# Side-chain preferences of a nanobody modelled against a phage DNA packaging protein

A methionine, the very first residue of the target chain, marked one edge of the site examined here, which comprised the N-terminal segment and nearby helices of a phage DNA packaging protein. The binder was a nanobody (VHH) of 123 residues. All structures and binding effects described below were computed, and none was measured.

Target sequence: MITLNEAKNYLRVDHEEDDKLILQLLDTAKSLVKDVGRMDEEKFTCFEDVTRTAVLFALGYLYENRSKPDYHGLTMSLRSILFAQREGVV

Starting nanobody sequence: EVQLVESGGGVVQPGGSLRLSCAASGFTFSDYYMYWYRQAAGIERELIASISFFGNTEYVDSVKGRFTISRDNSENTMYLQMNSLRAEDTGLYYCAALDGRSYSIPPPPPDYWGQGTLVTVSS

Residues were numbered sequentially along each chain, without an antibody numbering scheme. Each mutation was made in the baseline, the best design up to that point, and compared with it. The starting design had no reliably modelled position on the target.

## 1. N56L

The binder's Asn56, in CDR2, had no assignable contacts when it was exchanged for leucine. With N56L introduced, looser binding was predicted, and the baseline stood. The variant could not be placed reliably either, so no contact explained the result.

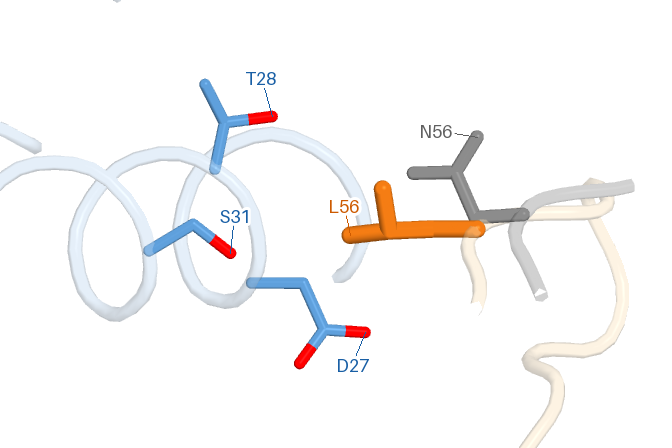
N56L, with the old side chain in gray, the new one in orange, and target Asp27, Thr28 and Ser31 in blue. Throughout, dashed lines are the polar contacts of just the one model drawn; the text follows the consensus of the predictions, so the two can differ.

## 2. F53A

F53A removed the aromatic ring of Phe53 in CDR2, whose partners were likewise undefined. When the binder carried this mutation, its predicted affinity held roughly steady, and phenylalanine was retained. Ala53 made no consistent contact with the target. In so uncertain a complex, the ring may have had little to contribute.

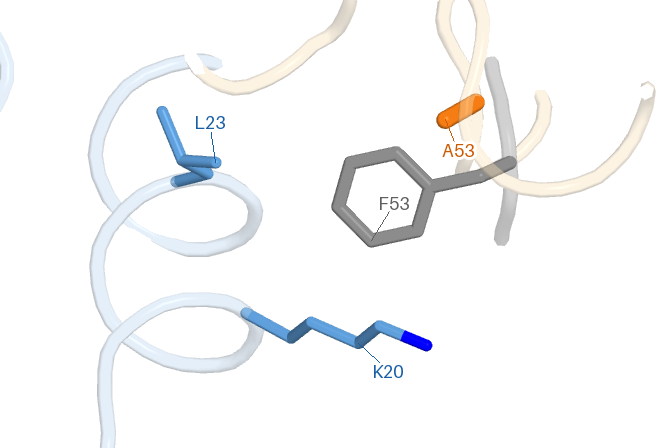
F53A, shown with target Lys20 and Leu23.

## 3. I105L

Ile105 in CDR3, also without defined contacts, was replaced by its isomer leucine. What I105L produced was tighter predicted binding, and the variant became the baseline.

The complex could now be modelled with confidence. Leu105 formed a backbone-to-backbone hydrogen bond with target Ile2 and rested its side chain against target Leu26, Lys30 and Phe47. Leucine branches one carbon farther from the backbone than isoleucine does, which probably suited this largely hydrophobic recess while letting the main chains pair.

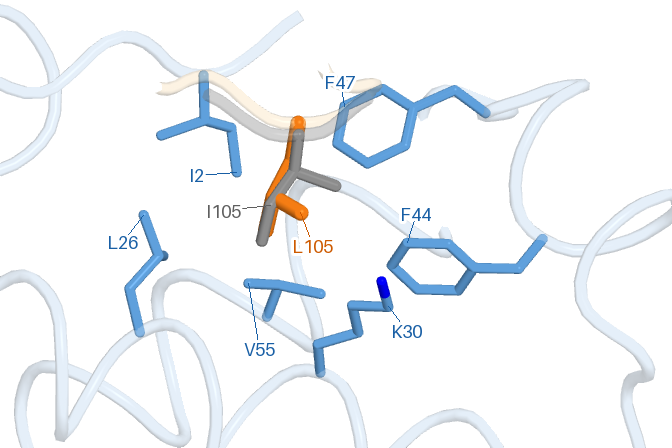
I105L among target Ile2, Leu26, Lys30, Phe44, Phe47 and Val55.

## 4. L105D

L105D put aspartate in place of the leucine that paired with target Ile2 and lay against Leu26, Lys30 and Phe47. Computed affinity was far lower than that of the baseline, and leucine stayed. The variant had no dependable binding geometry. The cost of stripping water from a carboxylate in a nonpolar recess presumably outweighed any attraction to target Lys30.

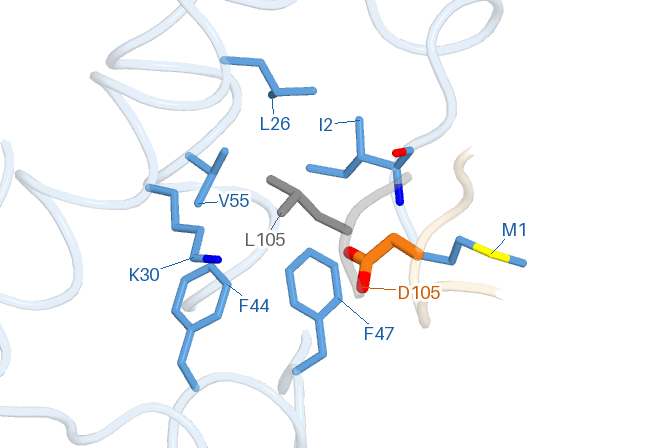
L105D laid onto the earlier design's pose, with target Ile2, Leu26, Lys30 and Phe47.

## 5. R101K

Arg101 in CDR3, which only grazed target Leu4 and Glu16, was changed to lysine. Introducing R101K led to tighter binding in the model, and the mutation was carried forward. Lys101 formed a salt bridge with target Glu16. Since both side chains are positive, the gain probably reflected geometry, with lysine's compact amino group more easily presented to the carboxylate.

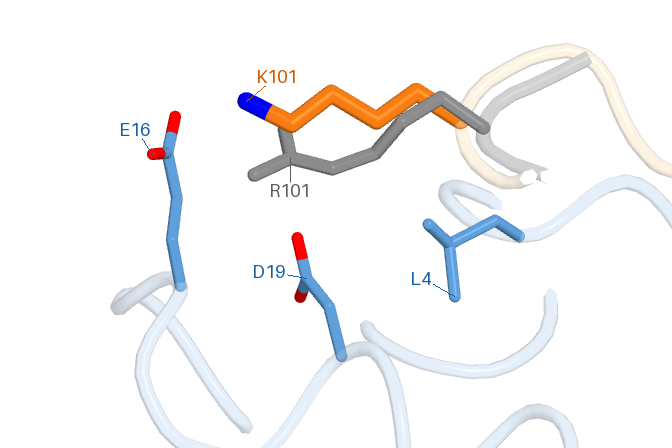
R101K beside target Leu4, Glu16 and Asp19.

## 6. P106I

Pro106 in CDR3 lay against target Met1 and was replaced by isoleucine. With P106I in the binder, predicted affinity fell sharply, so proline was kept. No reliable complex emerged. Proline restricts the backbone, and it may have held the neighbouring Leu105 in position as a more flexible hydrophobic residue could not.

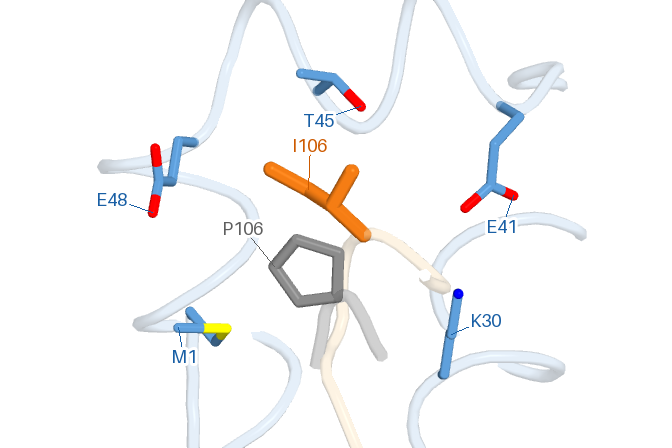
P106I, shown with target Met1, Lys30, Glu41, Thr45 and Glu48.

## 7. L105Q

Glutamine was substituted for Leu105, the binder residue lodged among target Leu26, Lys30 and Phe47. L105Q produced much weaker predicted binding and was set aside. The nanobody could no longer be placed with confidence. Because glutamine is neutral, the result suggested that polarity was poorly tolerated here even without a charge.

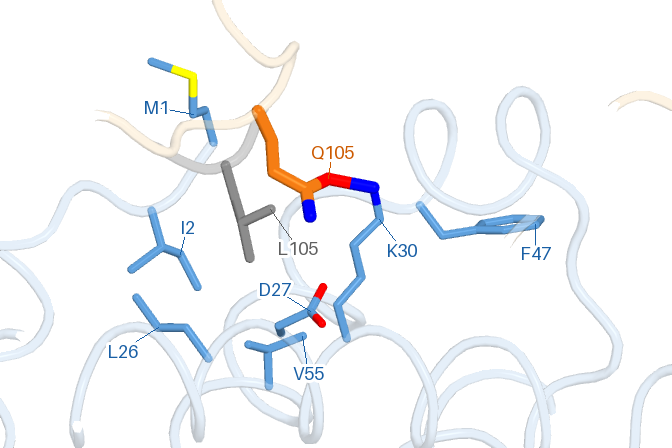
L105Q among target Ile2, Leu26, Asp27, Lys30 and Phe47.

## 8. Y103T

Y103T introduced threonine at Tyr103 in CDR3, a residue that touched target Leu23 and shared a main-chain hydrogen bond with target Leu4. Against the baseline, which was retained, modelled affinity was far lower. The variant's position on the target was uncertain. Threonine can make the same backbone bond, so the likelier cause was loss of the ring, whose packing may have steadied that pairing.

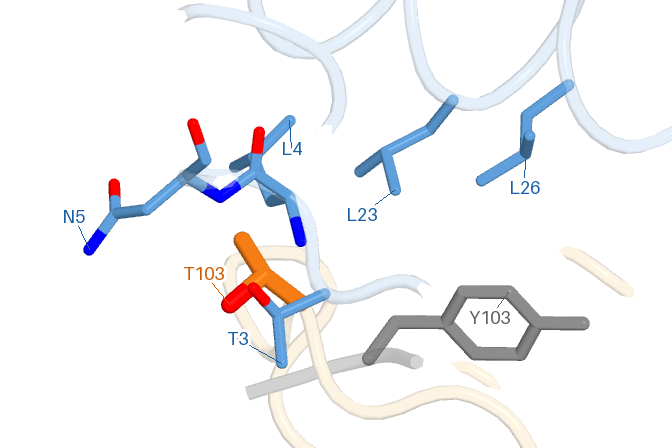
Y103T laid onto the earlier design's pose, with target Thr3, Leu4, Asn5, Leu23 and Leu26.

## 9. L105N

L105N exchanged the leucine contacting target Ile2, Leu26, Lys30 and Phe47 for asparagine, an amide of similar size. Once it was introduced, much looser binding was predicted, and the baseline was unchanged. No trustworthy arrangement of the two chains was obtained. Taken with aspartate and glutamine, asparagine implied that a leucine-like outline was insufficient without a nonpolar surface.

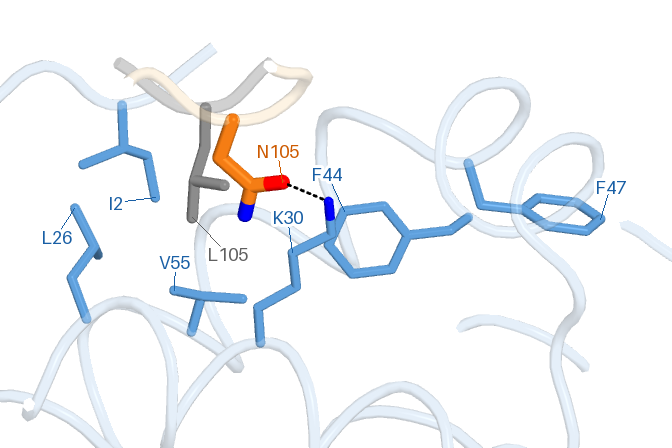
L105N among target Ile2, Leu26, Lys30, Phe44, Phe47 and Val55.

## 10. S104T

Ser104 in CDR3 sat against target Met1 and Thr3, and mutation to threonine added a methyl group. When the binder carried S104T, its expected affinity fell, and serine remained.

Thr104 kept both contacts and also reached target Ile2, while the binder's Pro106 gained a contact with target Thr45. These additions did not explain the decline. A branched side chain may have been awkward between two residues whose backbones both paired with the target.

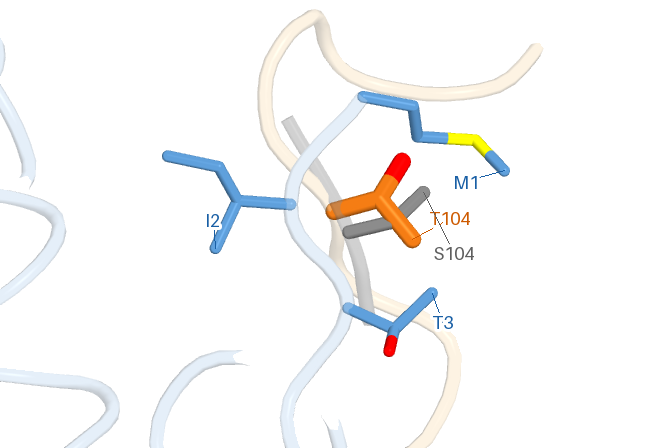
S104T beside target Met1, Ile2 and Thr3.

## 11. F54N

Phe54 in CDR2, which covered Leu23, Gln24 and Asp27 on a target helix, was changed to asparagine. What F54N produced was far weaker computed binding, and it was not adopted. The model no longer settled on a complex. A small amide probably could not replace the broad surface that the ring laid across adjacent helical turns.

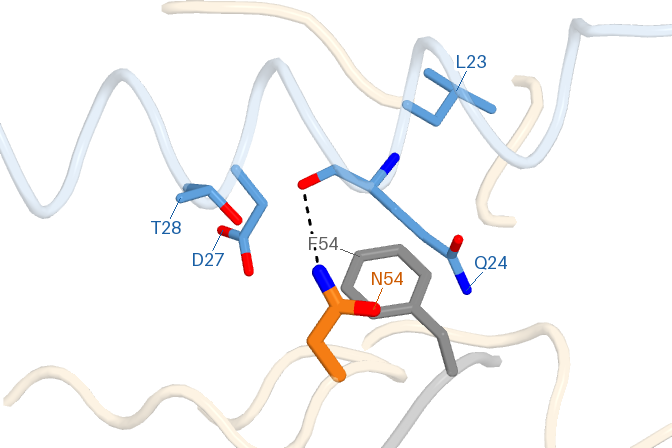
F54N, shown with target Leu23, Gln24, Asp27 and Thr28.

## 12. P106F

P106F placed an aromatic side chain where the binder's proline met target Met1. Predicted affinity was far below that of the baseline, and proline again stayed. The variant lacked a reliable placement. The similar results for isoleucine and phenylalanine suggested that proline's compactness or rigidity mattered more than added hydrophobic surface.

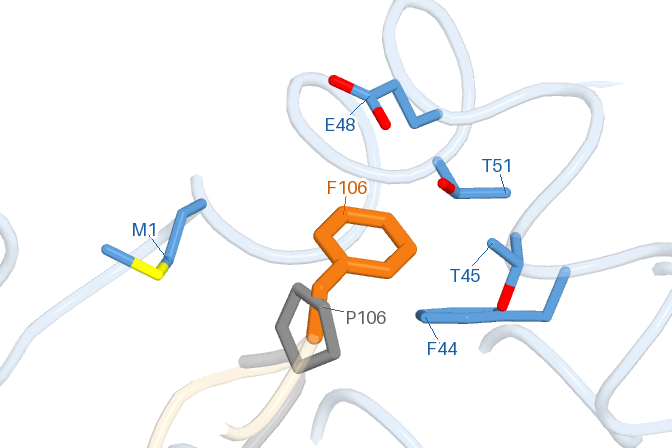
P106F, shown with target Met1, Phe44, Thr45, Glu48 and Thr51.

## 13. G100Y

Gly100 in CDR3 made only marginal contact with target Leu23 and was replaced by tyrosine. With G100Y introduced, much tighter binding was predicted, and this variant, which also carried R101K+I105L, became the baseline.

Tyr100 lay against target Lys20 and Leu23. Its ring probably filled space that glycine had left empty, covering the leucine and the hydrocarbon portion of the lysine. Replacing glycine may also have reduced the flexibility of the loop.

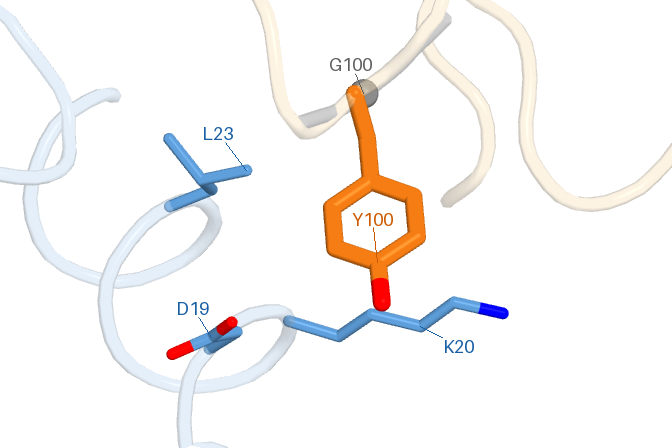
G100Y beside target Asp19, Lys20 and Leu23.

## 14. F53I

In this baseline the binder's Phe53 contacted target Lys20 and Leu23, and F53I exchanged it for isoleucine. The binder's modelled affinity fell, so phenylalanine was kept.

Ile53 touched only Lys20, and the adjacent Phe54 gained target Lys20 while losing Asp27. The shorter side chain apparently could not span both partners. Alanine's earlier neutrality had been seen in a design without a defined interface, where such reach may not have mattered.

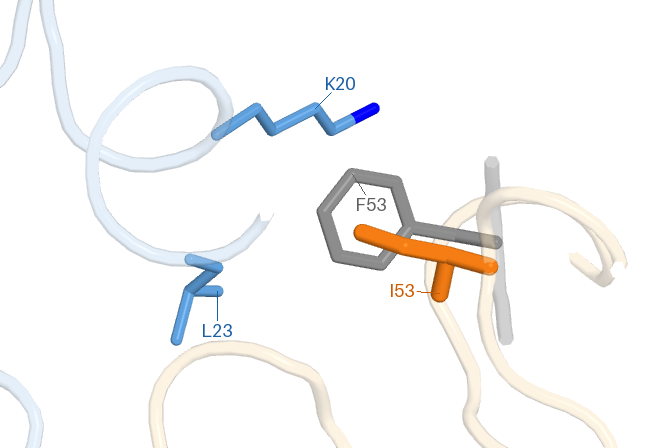
F53I beside target Lys20 and Leu23.

## 15. Y33K

Tyr33 in CDR1, which only brushed target Leu23, was mutated to lysine. Y33K produced much weaker predicted binding and was not carried forward.

Lys33 had no persistent target contact, but the interface changed around it. The binder's Phe54 lost target Leu23, and its Asn56 lost a hydrogen bond to target Asp27. A new hydrogen bond from binder Tyr103 to Asp27, and relief of the like-charge approach between binder Glu58 and Asp27, evidently did not compensate. Tyr33 may therefore have acted mainly by supporting CDR2.

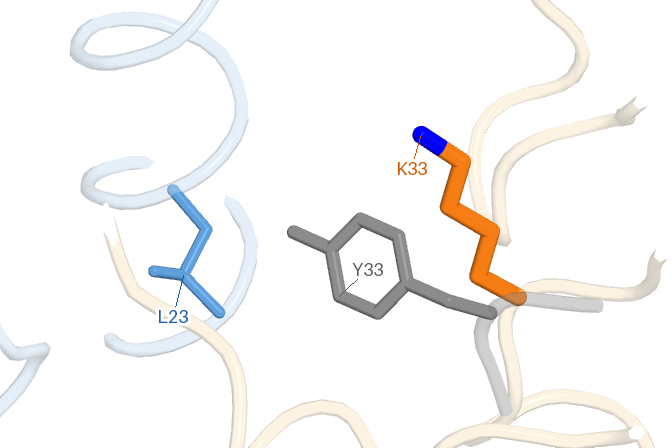
Y33K, shown with target Leu23.

## 16. Y103P

Proline replaced the binder's Tyr103, which paired with the backbone of target Leu4 and leaned on Leu23. Relative to the baseline, computed affinity was far lower, and tyrosine was retained. The complex could not be modelled reliably. Like threonine, proline lacks the aromatic ring, and it also has no backbone amide hydrogen, so both packing and pairing were probably compromised.

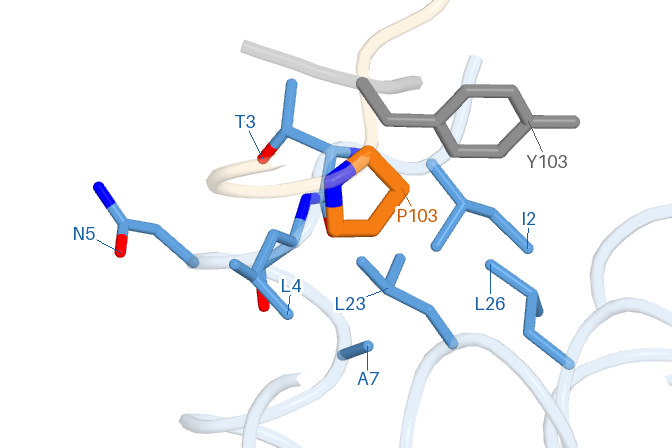
Y103P laid onto the earlier design's pose, with target Ile2, Thr3, Leu4, Leu23 and Leu26.

## 17. D31Y

Asp31 in CDR1 formed a salt bridge with target Lys20 before its exchange for tyrosine. Introducing D31Y gave looser predicted binding, and aspartate stayed.

Tyr31 rested against Lys20, but this packing was apparently worth less than the charge pair. The salt bridge from binder Lys101 to target Glu16, which had lapsed in the current baseline, reappeared without offsetting the loss.

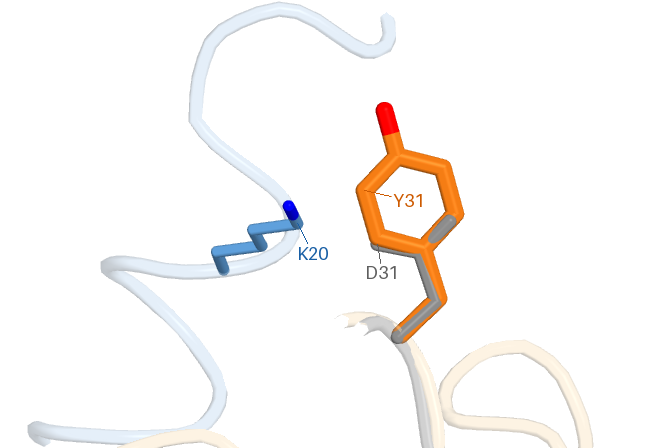
D31Y beside target Lys20.

## 18. F53T

F53T put a small polar residue in place of the CDR2 ring that spanned target Lys20 and Leu23. With this mutation, the binder's expected affinity fell, and the baseline stood.

Thr53 scarcely reached Lys20. Elsewhere, binder Tyr100 added contacts with target Leu4 and Asp19, and Lys101 paired with target Glu16. As with isoleucine, the lost coverage of Leu23 seemed to outweigh the gains at other positions.

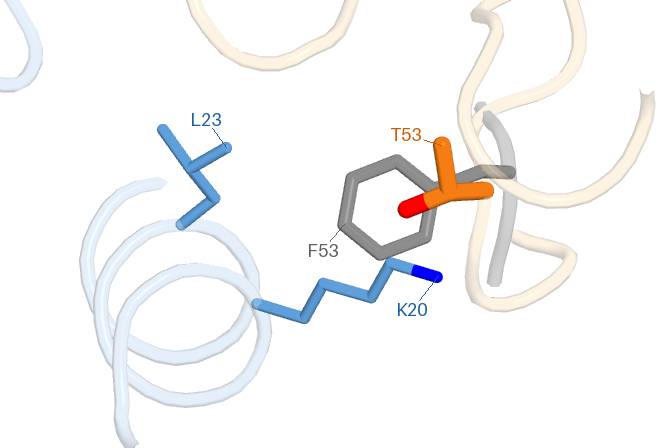
F53T beside target Lys20 and Leu23.

## 19. Y100K

The binder's Tyr100, seated against target Lys20 and Leu23, was changed to lysine. What Y100K produced was weaker modelled binding, and tyrosine was kept.

Lys100 made only glancing contact with target Leu4 and Leu23. Binder Pro106 gained target Thr45, but the salt bridge between binder Asp31 and target Lys20 disappeared. Besides removing the ring, the mutation brought a positive charge near Lys20, which may have disturbed that pair.

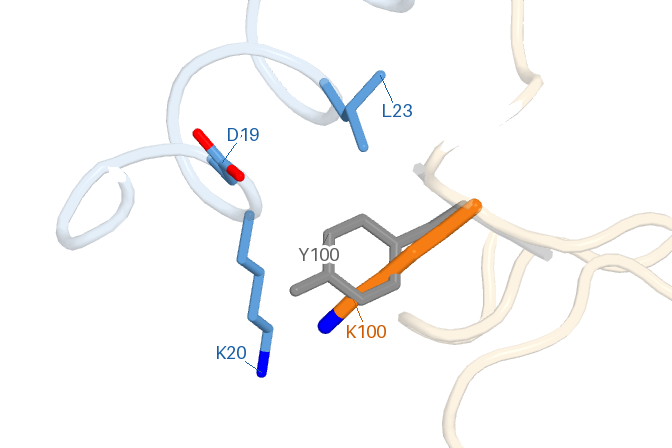
Y100K beside target Asp19, Lys20 and Leu23.

## The best design and the preferences of the target

The best design carried G100Y+R101K+I105L. Its interface was modelled with confidence, and its predicted binding was far stronger than that of the starting design.

Final nanobody sequence: EVQLVESGGGVVQPGGSLRLSCAASGFTFSDYYMYWYRQAAGIERELIASISFFGNTEYVDSVKGRFTISRDNSENTMYLQMNSLRAEDTGLYYCAALDYKSYSLPPPPPDYWGQGTLVTVSS

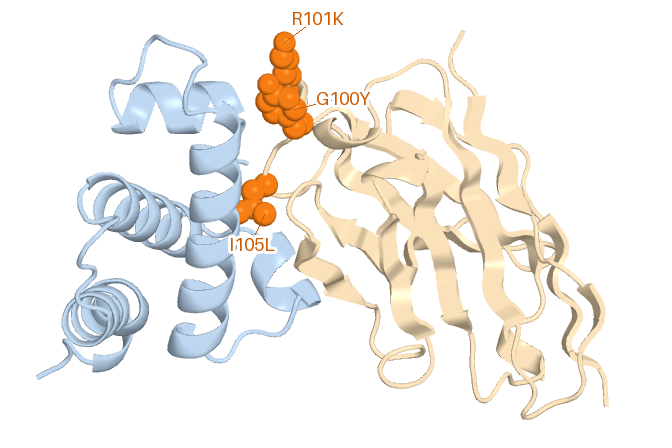
The whole final complex, with the target in pale blue, the binder in pale orange and the side chains of G100Y+R101K+I105L as orange spheres.

The predictions favored a CDR3 that ran alongside the target's N-terminus, with the backbones of Tyr103 and Leu105 bonded to target Leu4 and Ile2, respectively. Position 105 called for leucine, which in the final complex met target Leu26, Lys30, Phe44 and Phe47. Around it, the preferred residues were tyrosine at 103, a small serine at 104 and proline at 106. Lysine was preferred to arginine at 101, although its salt bridge was intermittent.

On the target helix, the predictions favored aromatic coverage of Leu23 by binder Phe53, Phe54, Tyr100 and Tyr103, probably supported by Tyr33. Polar contacts bordered this cluster, joining binder Asp31 to target Lys20, Asn56 to target Asp27, and Glu58 to target Lys30. Glu58 also lay near the like charges of target Asp27 and Glu41, but it was never varied.

The changes most strongly disfavored were polar or charged residues at 105, loss of the ring at 33, 54 or 103, and bulky replacements for Pro106. Smaller predicted penalties followed the mutations of Asp31, Asn56, Ser104 and Tyr100, and those of Phe53 once the interface was defined, even when a variant gained contacts elsewhere.